Biochemist: One target arginine sits between two acidic antibody side chains, one from each chain. It belongs to an ArsR family transcriptional regulator: MRPLTHPSTDDVSLEAILHALSDPVRMAIYAELEHADGPQSCTRFATALERGIPKSTLSQHFRVLREAGLVHSERQGVEMRNTSRRADIDRRFPGLLDAIMSAYRQQMGERSTPAS

The starting Fv is: VH: QVQLQQSGPRLVRPSQTLSLTCAISGDSVSNSLIAWNWIRQSPSRGLEWLGYTFYYRGWKNDYAVSVKSRITVNPDTSRNQFTLQLNSVTPEDTALYYCARSVLGRTIDYWGQGTLVTVSS VL: QSALTQPASVSGSPGQSITISCTGTSSDVVDINYASWYQQHPDKAPKVLLYYASKRPSGVSSRFSGSKSGNTASLTISGLQAEDQADYHCSSLGTEPAYVFGGGTKLTVL

The predicted pose of the binder on its target:
Amino acid sequence: MRPLTHPSTDDVSLEAILHALSDPVRMAIYAELEHADGPQSCTRFATALERGIPKSTLSQHFRVLREAGLVHSERQGVEMRNTSRRADIDRRFPGLLDAIMSAYRQQMGERSTPAS
Amino acid sequence: QVQLQQSGPRLVRPSQTLSLTCAISGDSVSNSLIAWNWIRQSPSRGLEWLGYTFYYRGWKNDYAVSVKSRITVNPDTSRNQFTLQLNSVTPEDTALYYCARSVLGRTIDYWGQGTLVTVSS
Amino acid sequence: QSALTQPASVSGSPGQSITISCTGTSSDVVDINYASWYQQHPDKAPKVLLYYASKRPSGVSSRFSGSKSGNTASLTISGLQAEDQADYHCSSLGTEPAYVFGGGTKLTVL
Repeated sequence: MRPLTHPSTDDVSLEAILHALSDPVRMAIYAELEHADGPQSCTRFATALERGIPKSTLSQHFRVLREAGLVHSERQGVEMRNTSRRADIDRRFPGLLDAIMSAYRQQMGERSTPAS
Repeated sequence: QVQLQQSGPRLVRPSQTLSLTCAISGDSVSNSLIAWNWIRQSPSRGLEWLGYTFYYRGWKNDYAVSVKSRITVNPDTSRNQFTLQLNSVTPEDTALYYCARSVLGRTIDYWGQGTLVTVSS
Repeated sequence: QSALTQPASVSGSPGQSITISCTGTSSDVVDINYASWYQQHPDKAPKVLLYYASKRPSGVSSRFSGSKSGNTASLTISGLQAEDQADYHCSSLGTEPAYVFGGGTKLTVL
């Protein structure tokens, strides 16, 4: 098996993050991982999306997120487990993901919370 | 504060087409990866998902196998609404019909008020 | 027959905790990791309480909590109140249909 590529925190670029999150499917994937309590298999989330989005396209989306430094992926048997690298991105670019996620929630019709 | 407001006739005769409309406020029907669903509820079947439409590089649809041959769900971007069209109805299609918003691949988070549709002679 | 099974009814007294189960028949048909719970009062539309088995949307009381084990999702209502008397529905992602619903559970508060 080929090793999965994950940039170090110091190698994460702003351009790569913005590019990765500019696609609505990649944004939705990342937002879903932010709500997860632990690693998720991309298979079940991808299966729900595959009723309208091809498997190969979804696999490529996970690769783009991983190579941008937003997602950590590891193989567990036949499944790929994905988690958010939120802490690394917050250290690299303080406040960036908070702003992006707040704007995303507003665009999706979610009410602002008084948490910030 | 997404709100879904339904409209449409409450009585439809067998073999005719049931048509319902759902007007959206607080969101756009073309919002990416938001799916716009129709769901119905009856005493014998409970809640039953019928189908949805969503926009991602063009409009996409998917429908439950049980109704796939008779159903169409269409967006209307100019009026910010979406419609249900169910052809060739029978009394078994009598139900309380809901439109609903979902984040594709997650959950249904907003429901319309419901429209009771009776199919009878 | 739904691929998600709920008890037809449950009851409890004010102040108690109650739990409603939602069991999938097979992981190939329905993925309980994506379970959602909806509350429906008479003559009202369903309202989402929980999604992804245990996540609570903004504005939903912390008295509602969820868990999963095996093929079963559970909704727990703590500090039961009279206004909790309603129908409770579970749903999850399936292979067909895309959204599978349980048969519903009528909660009576005695």

Structural biologist: That is Arg51. Antibody residues carry H: or L:, numbered sequentially along each chain; target residues have no prefix. Every structure and binding effect here is computed rather than measured.

Biochemist: Is tyrosine in place of H:Gly26, with arginine in place of H:Tyr56 and threonine in place of L:Ser58, an improvement?

Structural biologist: No, a large predicted regression. H:Tyr56, in CDR-H2, hydrogen-bonds to Asp23 and His61 and rests against Pro24, Val25 and Ile53. Arginine probably fits that niche poorly, but this design has no reliable pose.

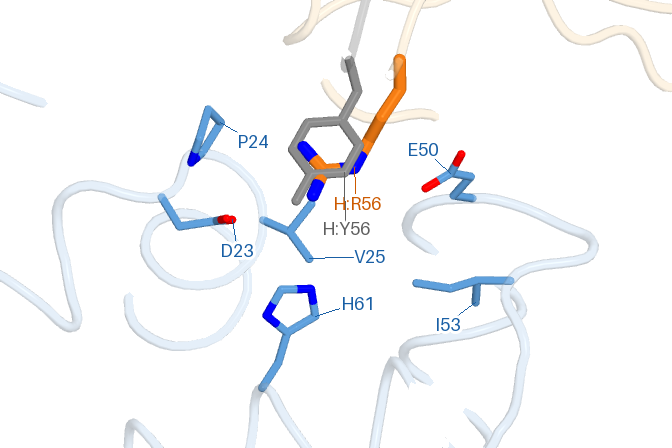
Arginine in place of H:Tyr56 near Asp23 and His61, with the old side chain gray, the new orange and target residues blue. Dashes in these pictures mark polar contacts in a single prediction; the description keeps to bonds found in a majority of the models.

Biochemist: I want only improvements. Does histidine in place of H:Arg106, with glutamate in place of L:Asp31 and tyrosine in place of L:Ala98, qualify?

Structural biologist: It doesn't; predicted binding falls steeply, and the pose is uncertain. Originally, H:Arg106 in CDR-H3 salt-bridges Glu32, L:Asp31 in CDR-L1 pairs with Arg44, and L:Ala98 touches Arg51. Altered charge, reach or bulk could each matter.

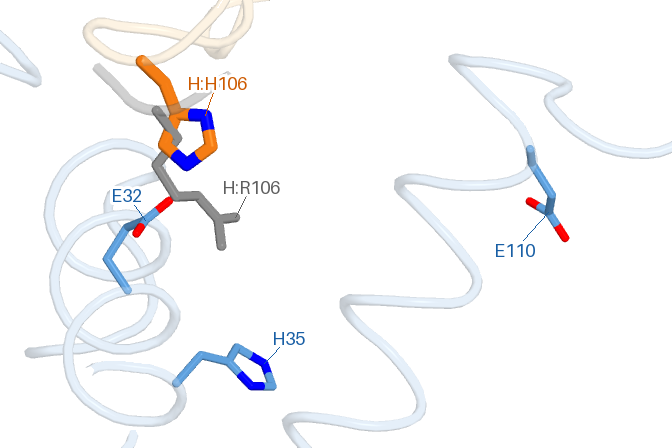
Histidine in place of H:Arg106, with Glu32, His35 and Glu110.

Biochemist: What should phenylalanine in place of H:Tyr56 and aspartate in place of L:Ser58 do?

Structural biologist: They are expected to diminish binding greatly, leaving no dependable pose. Phenylalanine keeps the ring but lacks the hydroxyl, suggesting the hydrogen bonds matter. L:Ser58, in CDR-L2, only grazes Thr113, though a new charge there might contribute.

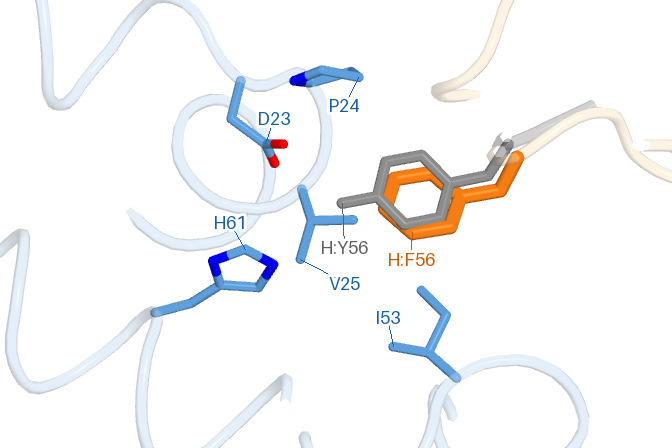
Phenylalanine in place of H:Tyr56, laid onto the earlier pose beside Asp23 and His61.

Biochemist: Any penalty from tyrosine in place of H:Arg106 and asparagine in place of H:Tyr110?

Structural biologist: Yes, a heavy predicted penalty. Tyrosine cannot salt-bridge Glu32, a likelier cause than disturbing H:Tyr110's faint contact with Gly109. The new contacts are unresolved.

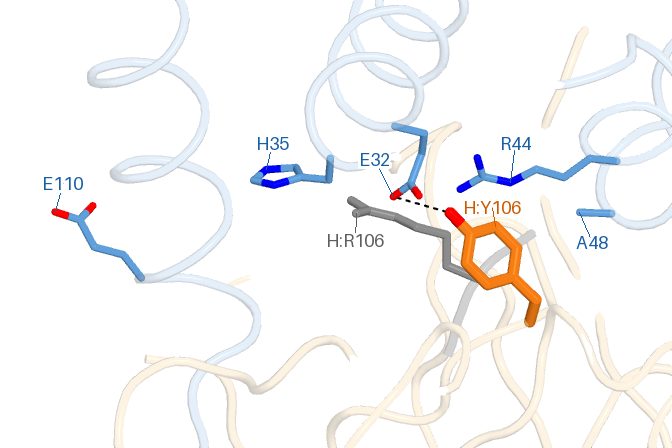
Tyrosine in place of H:Arg106, with Glu32, His35 and Arg44.

Biochemist: Would tryptophan in place of H:Ser32 and phenylalanine in place of H:Arg101 give a firmer hold?

Structural biologist: No, a far weaker modelled hold, with no convincing pose. Tryptophan may crowd Pro24, where the CDR-H1 serine sits, and phenylalanine may forfeit H:Arg101's hydrogen bond to the Met108 backbone.

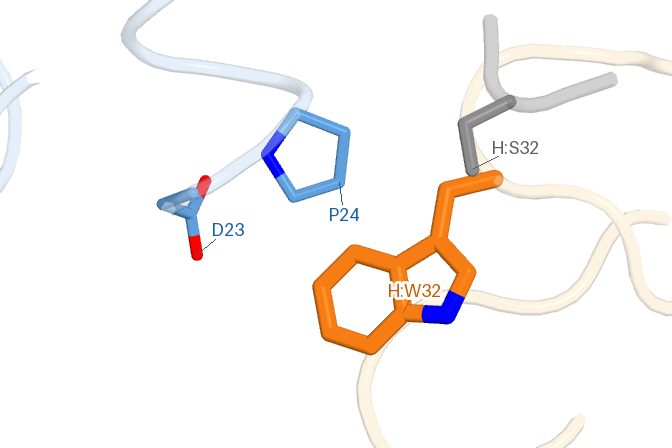
Tryptophan in place of H:Ser32, beside Asp23 and Pro24.

Biochemist: Should I expect a boost from serine in place of H:Tyr56, isoleucine in place of L:Lys55 and proline in place of L:Ala98?

Structural biologist: No, expect a sharp decline. Serine has a hydroxyl but lacks tyrosine's reach and packing surface. L:Lys55 against His35 and L:Ala98 against Arg51 also change, and no trustworthy pose narrows the cause.

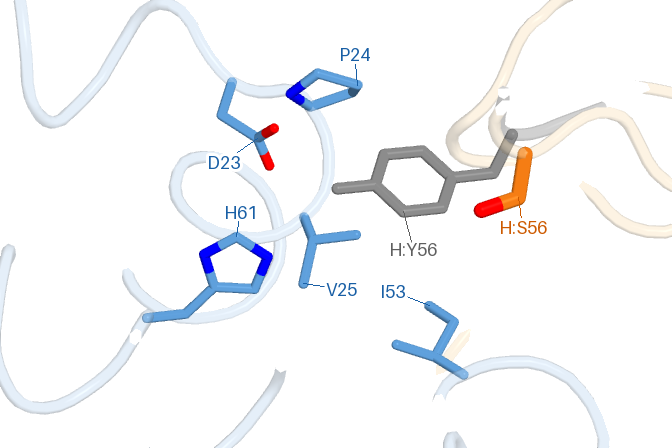
Serine in place of H:Tyr56, laid onto the earlier pose near Asp23, Ile53 and His61.

Biochemist: Do glutamate in place of H:Ser32, leucine in place of L:Tyr52 and asparagine in place of L:Lys55 improve things?

Structural biologist: No, a predicted regression. Glutamate still meets Pro24, but the CDR-L2 mutations give up His35 and a glancing contact with Glu32. The antibody shifts, gaining backbone bonds to Arg111 and Thr113 while losing Met108 contacts and the Arg44 salt bridge. The starting design remains our reference.

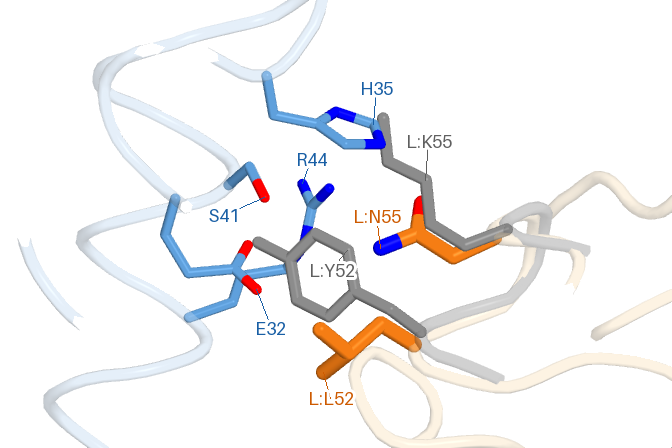
Leucine in place of L:Tyr52 and asparagine in place of L:Lys55 near Glu32 and His35, with the old binder laid onto the new pose.

Biochemist: Do aspartate in place of L:Pro97 and leucine in place of L:Ala98 make the cut?

Structural biologist: They do; predicted binding rises greatly, and this becomes the reference. In CDR-L3, leucine keeps alanine's contact with Arg51, perhaps covering more of its aliphatic stem, while aspartate newly brushes it with an opposite charge. Neither earns sole credit. The pose also moves, breaking H:Asp62's salt bridge to Arg51 and bringing H:Arg57 near the like-charged Arg26, so contacts explain the gain only partly.

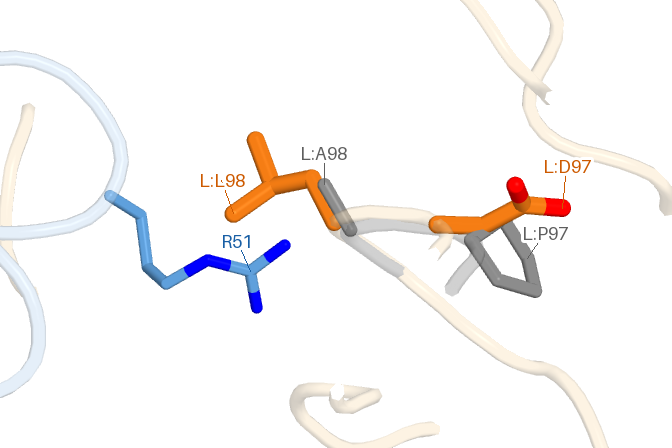
Aspartate in place of L:Pro97 and leucine in place of L:Ala98 beside Arg51, with the old binder laid onto the new pose.

Biochemist: What is the effect of tyrosine in place of H:Phe54, leucine in place of H:Gly105 and alanine in place of H:Asp109?

Structural biologist: They are expected to enhance binding greatly, and all three join the reference. Glycine in CDR-H3 hardly reaches Phe45, Ala48 and Leu49; leucine nestles against them, plausibly burying a hydrophobic patch, though its effect isn't isolated. H:Tyr54 eases off Gly52 and Ile53, and H:Ala109 makes no lasting contact. The shifted pose restores the Arg51 salt bridge and separates H:Arg57 from Arg26.

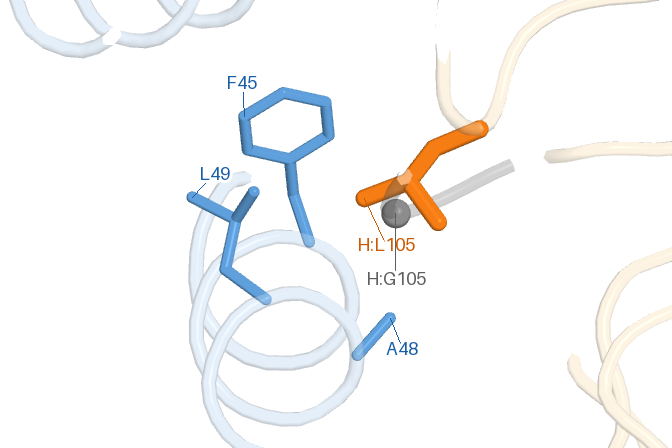
Leucine in place of H:Gly105, with Phe45, Ala48 and Leu49.

Biochemist: Any cost to glycine in place of H:Arg101, aspartate in place of L:Ser27 and isoleucine in place of L:Tyr34?

Structural biologist: Yes, a severe predicted cost, without a credible pose. In the reference, CDR-L1's L:Tyr34 lies against Arg44 and hydrogen-bonds to Glu32 and the Ser41 backbone, bonds isoleucine's side chain cannot make. The other mutations endanger hydrogen bonds to Met108 and Arg44.

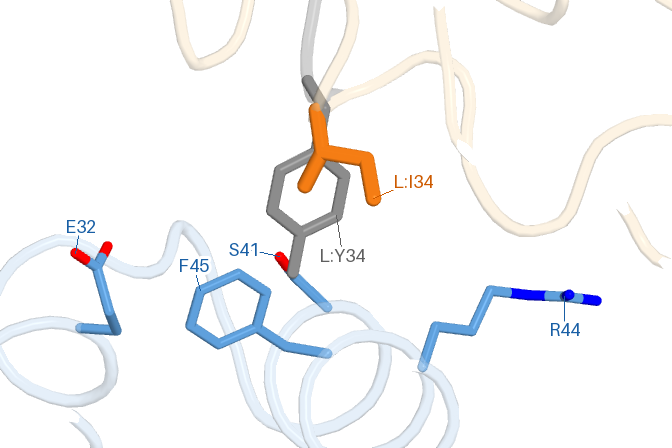
Isoleucine in place of L:Tyr34, with Glu32, Ser41 and Arg44.

Biochemist: Would tyrosine in place of H:Leu33 and serine in place of L:Pro57 tighten the grip?

Structural biologist: No, the modelled grip is much looser. Leucine in CDR-H1 covers Pro24 and Val25; tyrosine leaves Val25 and reaches Met27, Tyr104, Gln107 and Met108. Its bulk may drive the accompanying shift, which costs Arg44 contacts. Serine also loses proline's contact with Ser112.

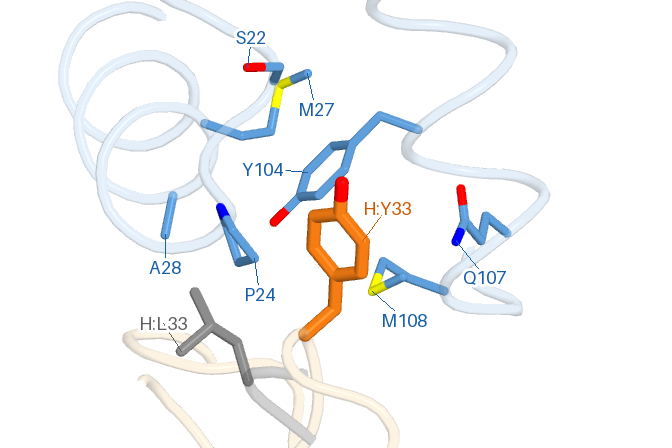
Tyrosine in place of H:Leu33, with Pro24, Met27 and Tyr104.

Biochemist: Is a boost likely from leucine in place of H:Tyr54, histidine in place of H:Arg57 and glutamine in place of L:Tyr34?

Structural biologist: No, expect a large drop. The pose is unreliable, but histidine probably sacrifices H:Arg57's salt bridge to Asp23, and glutamine, though polar, offers Arg44 no ring. H:Tyr54 has little contact to lose.

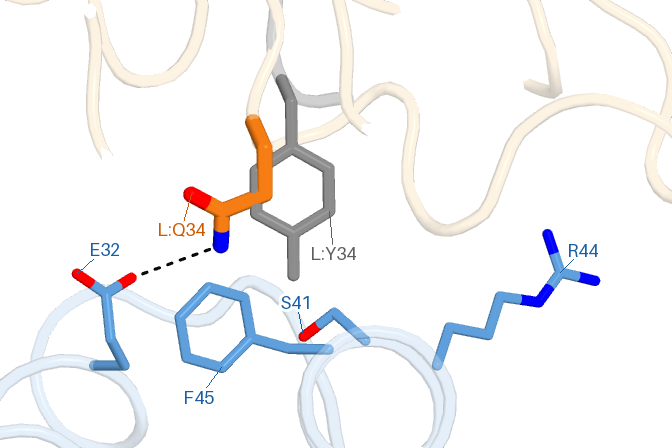
Glutamine in place of L:Tyr34, with Glu32, Arg44 and Phe45.

Biochemist: Are tryptophan in place of H:Leu33, phenylalanine in place of H:Leu105 and asparagine in place of L:Tyr52 an advance?

Structural biologist: No, a major predicted setback. Tryptophan, like tyrosine, abandons Val25 for other neighbours. Phenylalanine trades Ala48 for Ile53, and asparagine keeps His35 but loses the hydrogen bond L:Tyr52 now makes to Glu32. The antibody moves, perhaps to accommodate the rings.

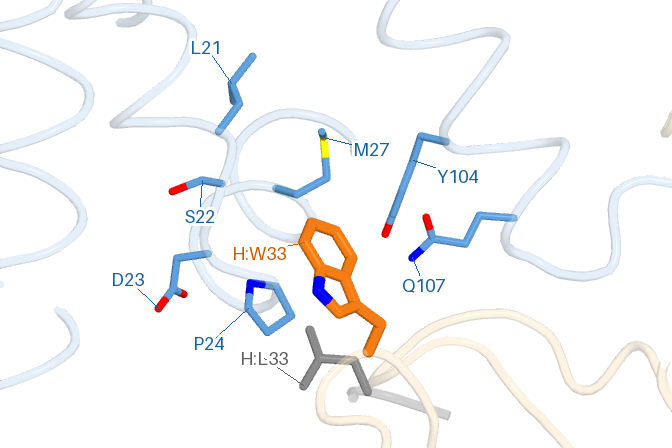
Tryptophan in place of H:Leu33, with Pro24, Met27 and Tyr104.

Biochemist: Do threonine in place of H:Tyr56, asparagine in place of H:Arg106 and threonine in place of L:Leu93 qualify?

Structural biologist: They don't; computed binding plunges, with no clear pose. The design removes the ring beside Pro24, the charge now pairing with both Glu32 and Glu110, and a CDR-L3 leucine against Arg44. Any of these could hurt.

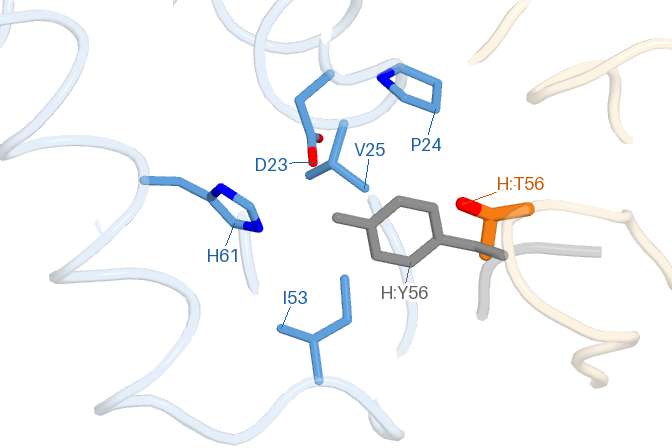
Threonine in place of H:Tyr56, with Asp23, Pro24 and His61.

Biochemist: What about asparagine in place of H:Arg57, asparagine in place of L:Pro57 and lysine in place of L:Glu96?

Structural biologist: They are expected to weaken binding greatly. The Asp23 salt bridge and proline's Ser112 contact disappear, and the pose shifts. Lysine keeps glutamate's backbone hydrogen bond to Arg51, though its positive charge may be unwelcome there.

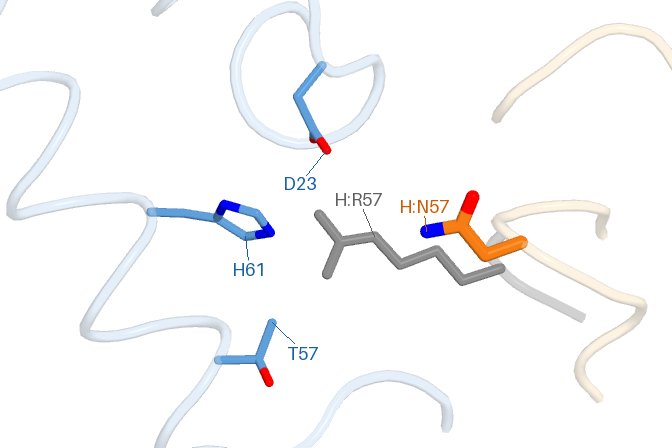
Asparagine in place of H:Arg57, with Asp23, Thr57 and His61.

Biochemist: Any penalty from isoleucine in place of H:Val103 and threonine in place of L:Ser58?

Structural biologist: Essentially none predicted, and no bonus either, so the reference stands. Isoleucine in CDR-H3 keeps Met108 but drops Glu110, threonine loses only marginal contacts, and H:Tyr110 loses its bond to Gly109. These conservative mutations seem tolerated.

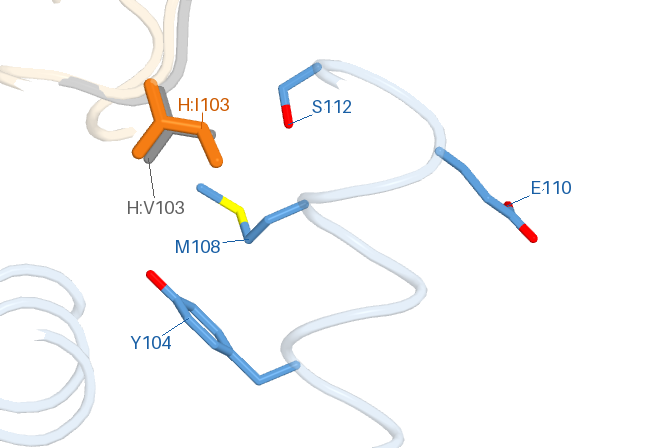
Isoleucine in place of H:Val103, with Met108 and Glu110.

Biochemist: Which design is best overall?

Structural biologist: The one carrying H:Tyr54, H:Leu105, H:Ala109, L:Asp97 and L:Leu98. It has a confidently modelled interface and far better predicted binding than the start: VH: QVQLQQSGPRLVRPSQTLSLTCAISGDSVSNSLIAWNWIRQSPSRGLEWLGYTYYYRGWKNDYAVSVKSRITVNPDTSRNQFTLQLNSVTPEDTALYYCARSVLLRTIAYWGQGTLVTVSS VL: QSALTQPASVSGSPGQSITISCTGTSSDVVDINYASWYQQHPDKAPKVLLYYASKRPSGVSSRFSGSKSGNTASLTISGLQAEDQADYHCSSLGTEDLYVFGGGTKLTVL

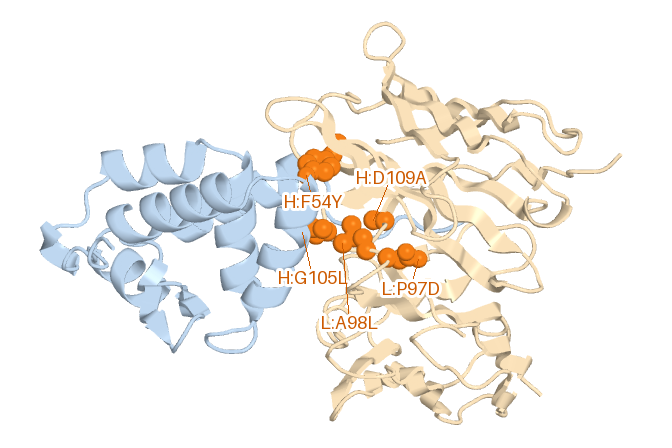
The final complex, target pale blue and antibody pale orange, with side chains differing from the start as orange spheres.

Biochemist: What does this target want from a binder?

Structural biologist: The predictions favor both ring and hydroxyl at H:Tyr56, and tyrosines at L:Tyr34 and L:Tyr52 to bond with Glu32. They favor complementary charges: H:Arg57 for Asp23, H:Arg106 for Glu32 and Glu110, L:Asp31 for Arg44, and H:Asp62 for Arg51. Medium aliphatic side chains suit the packing sites: H:Leu33 on Pro24 and Val25, H:Leu105 on the Phe45 patch, and L:Leu98 along Arg51.

Because the mutations come in groups, each preference is an inference. Still, the predictions argue against replacing those tyrosines, neutralizing those arginines, or putting bulky aromatics where leucine fits.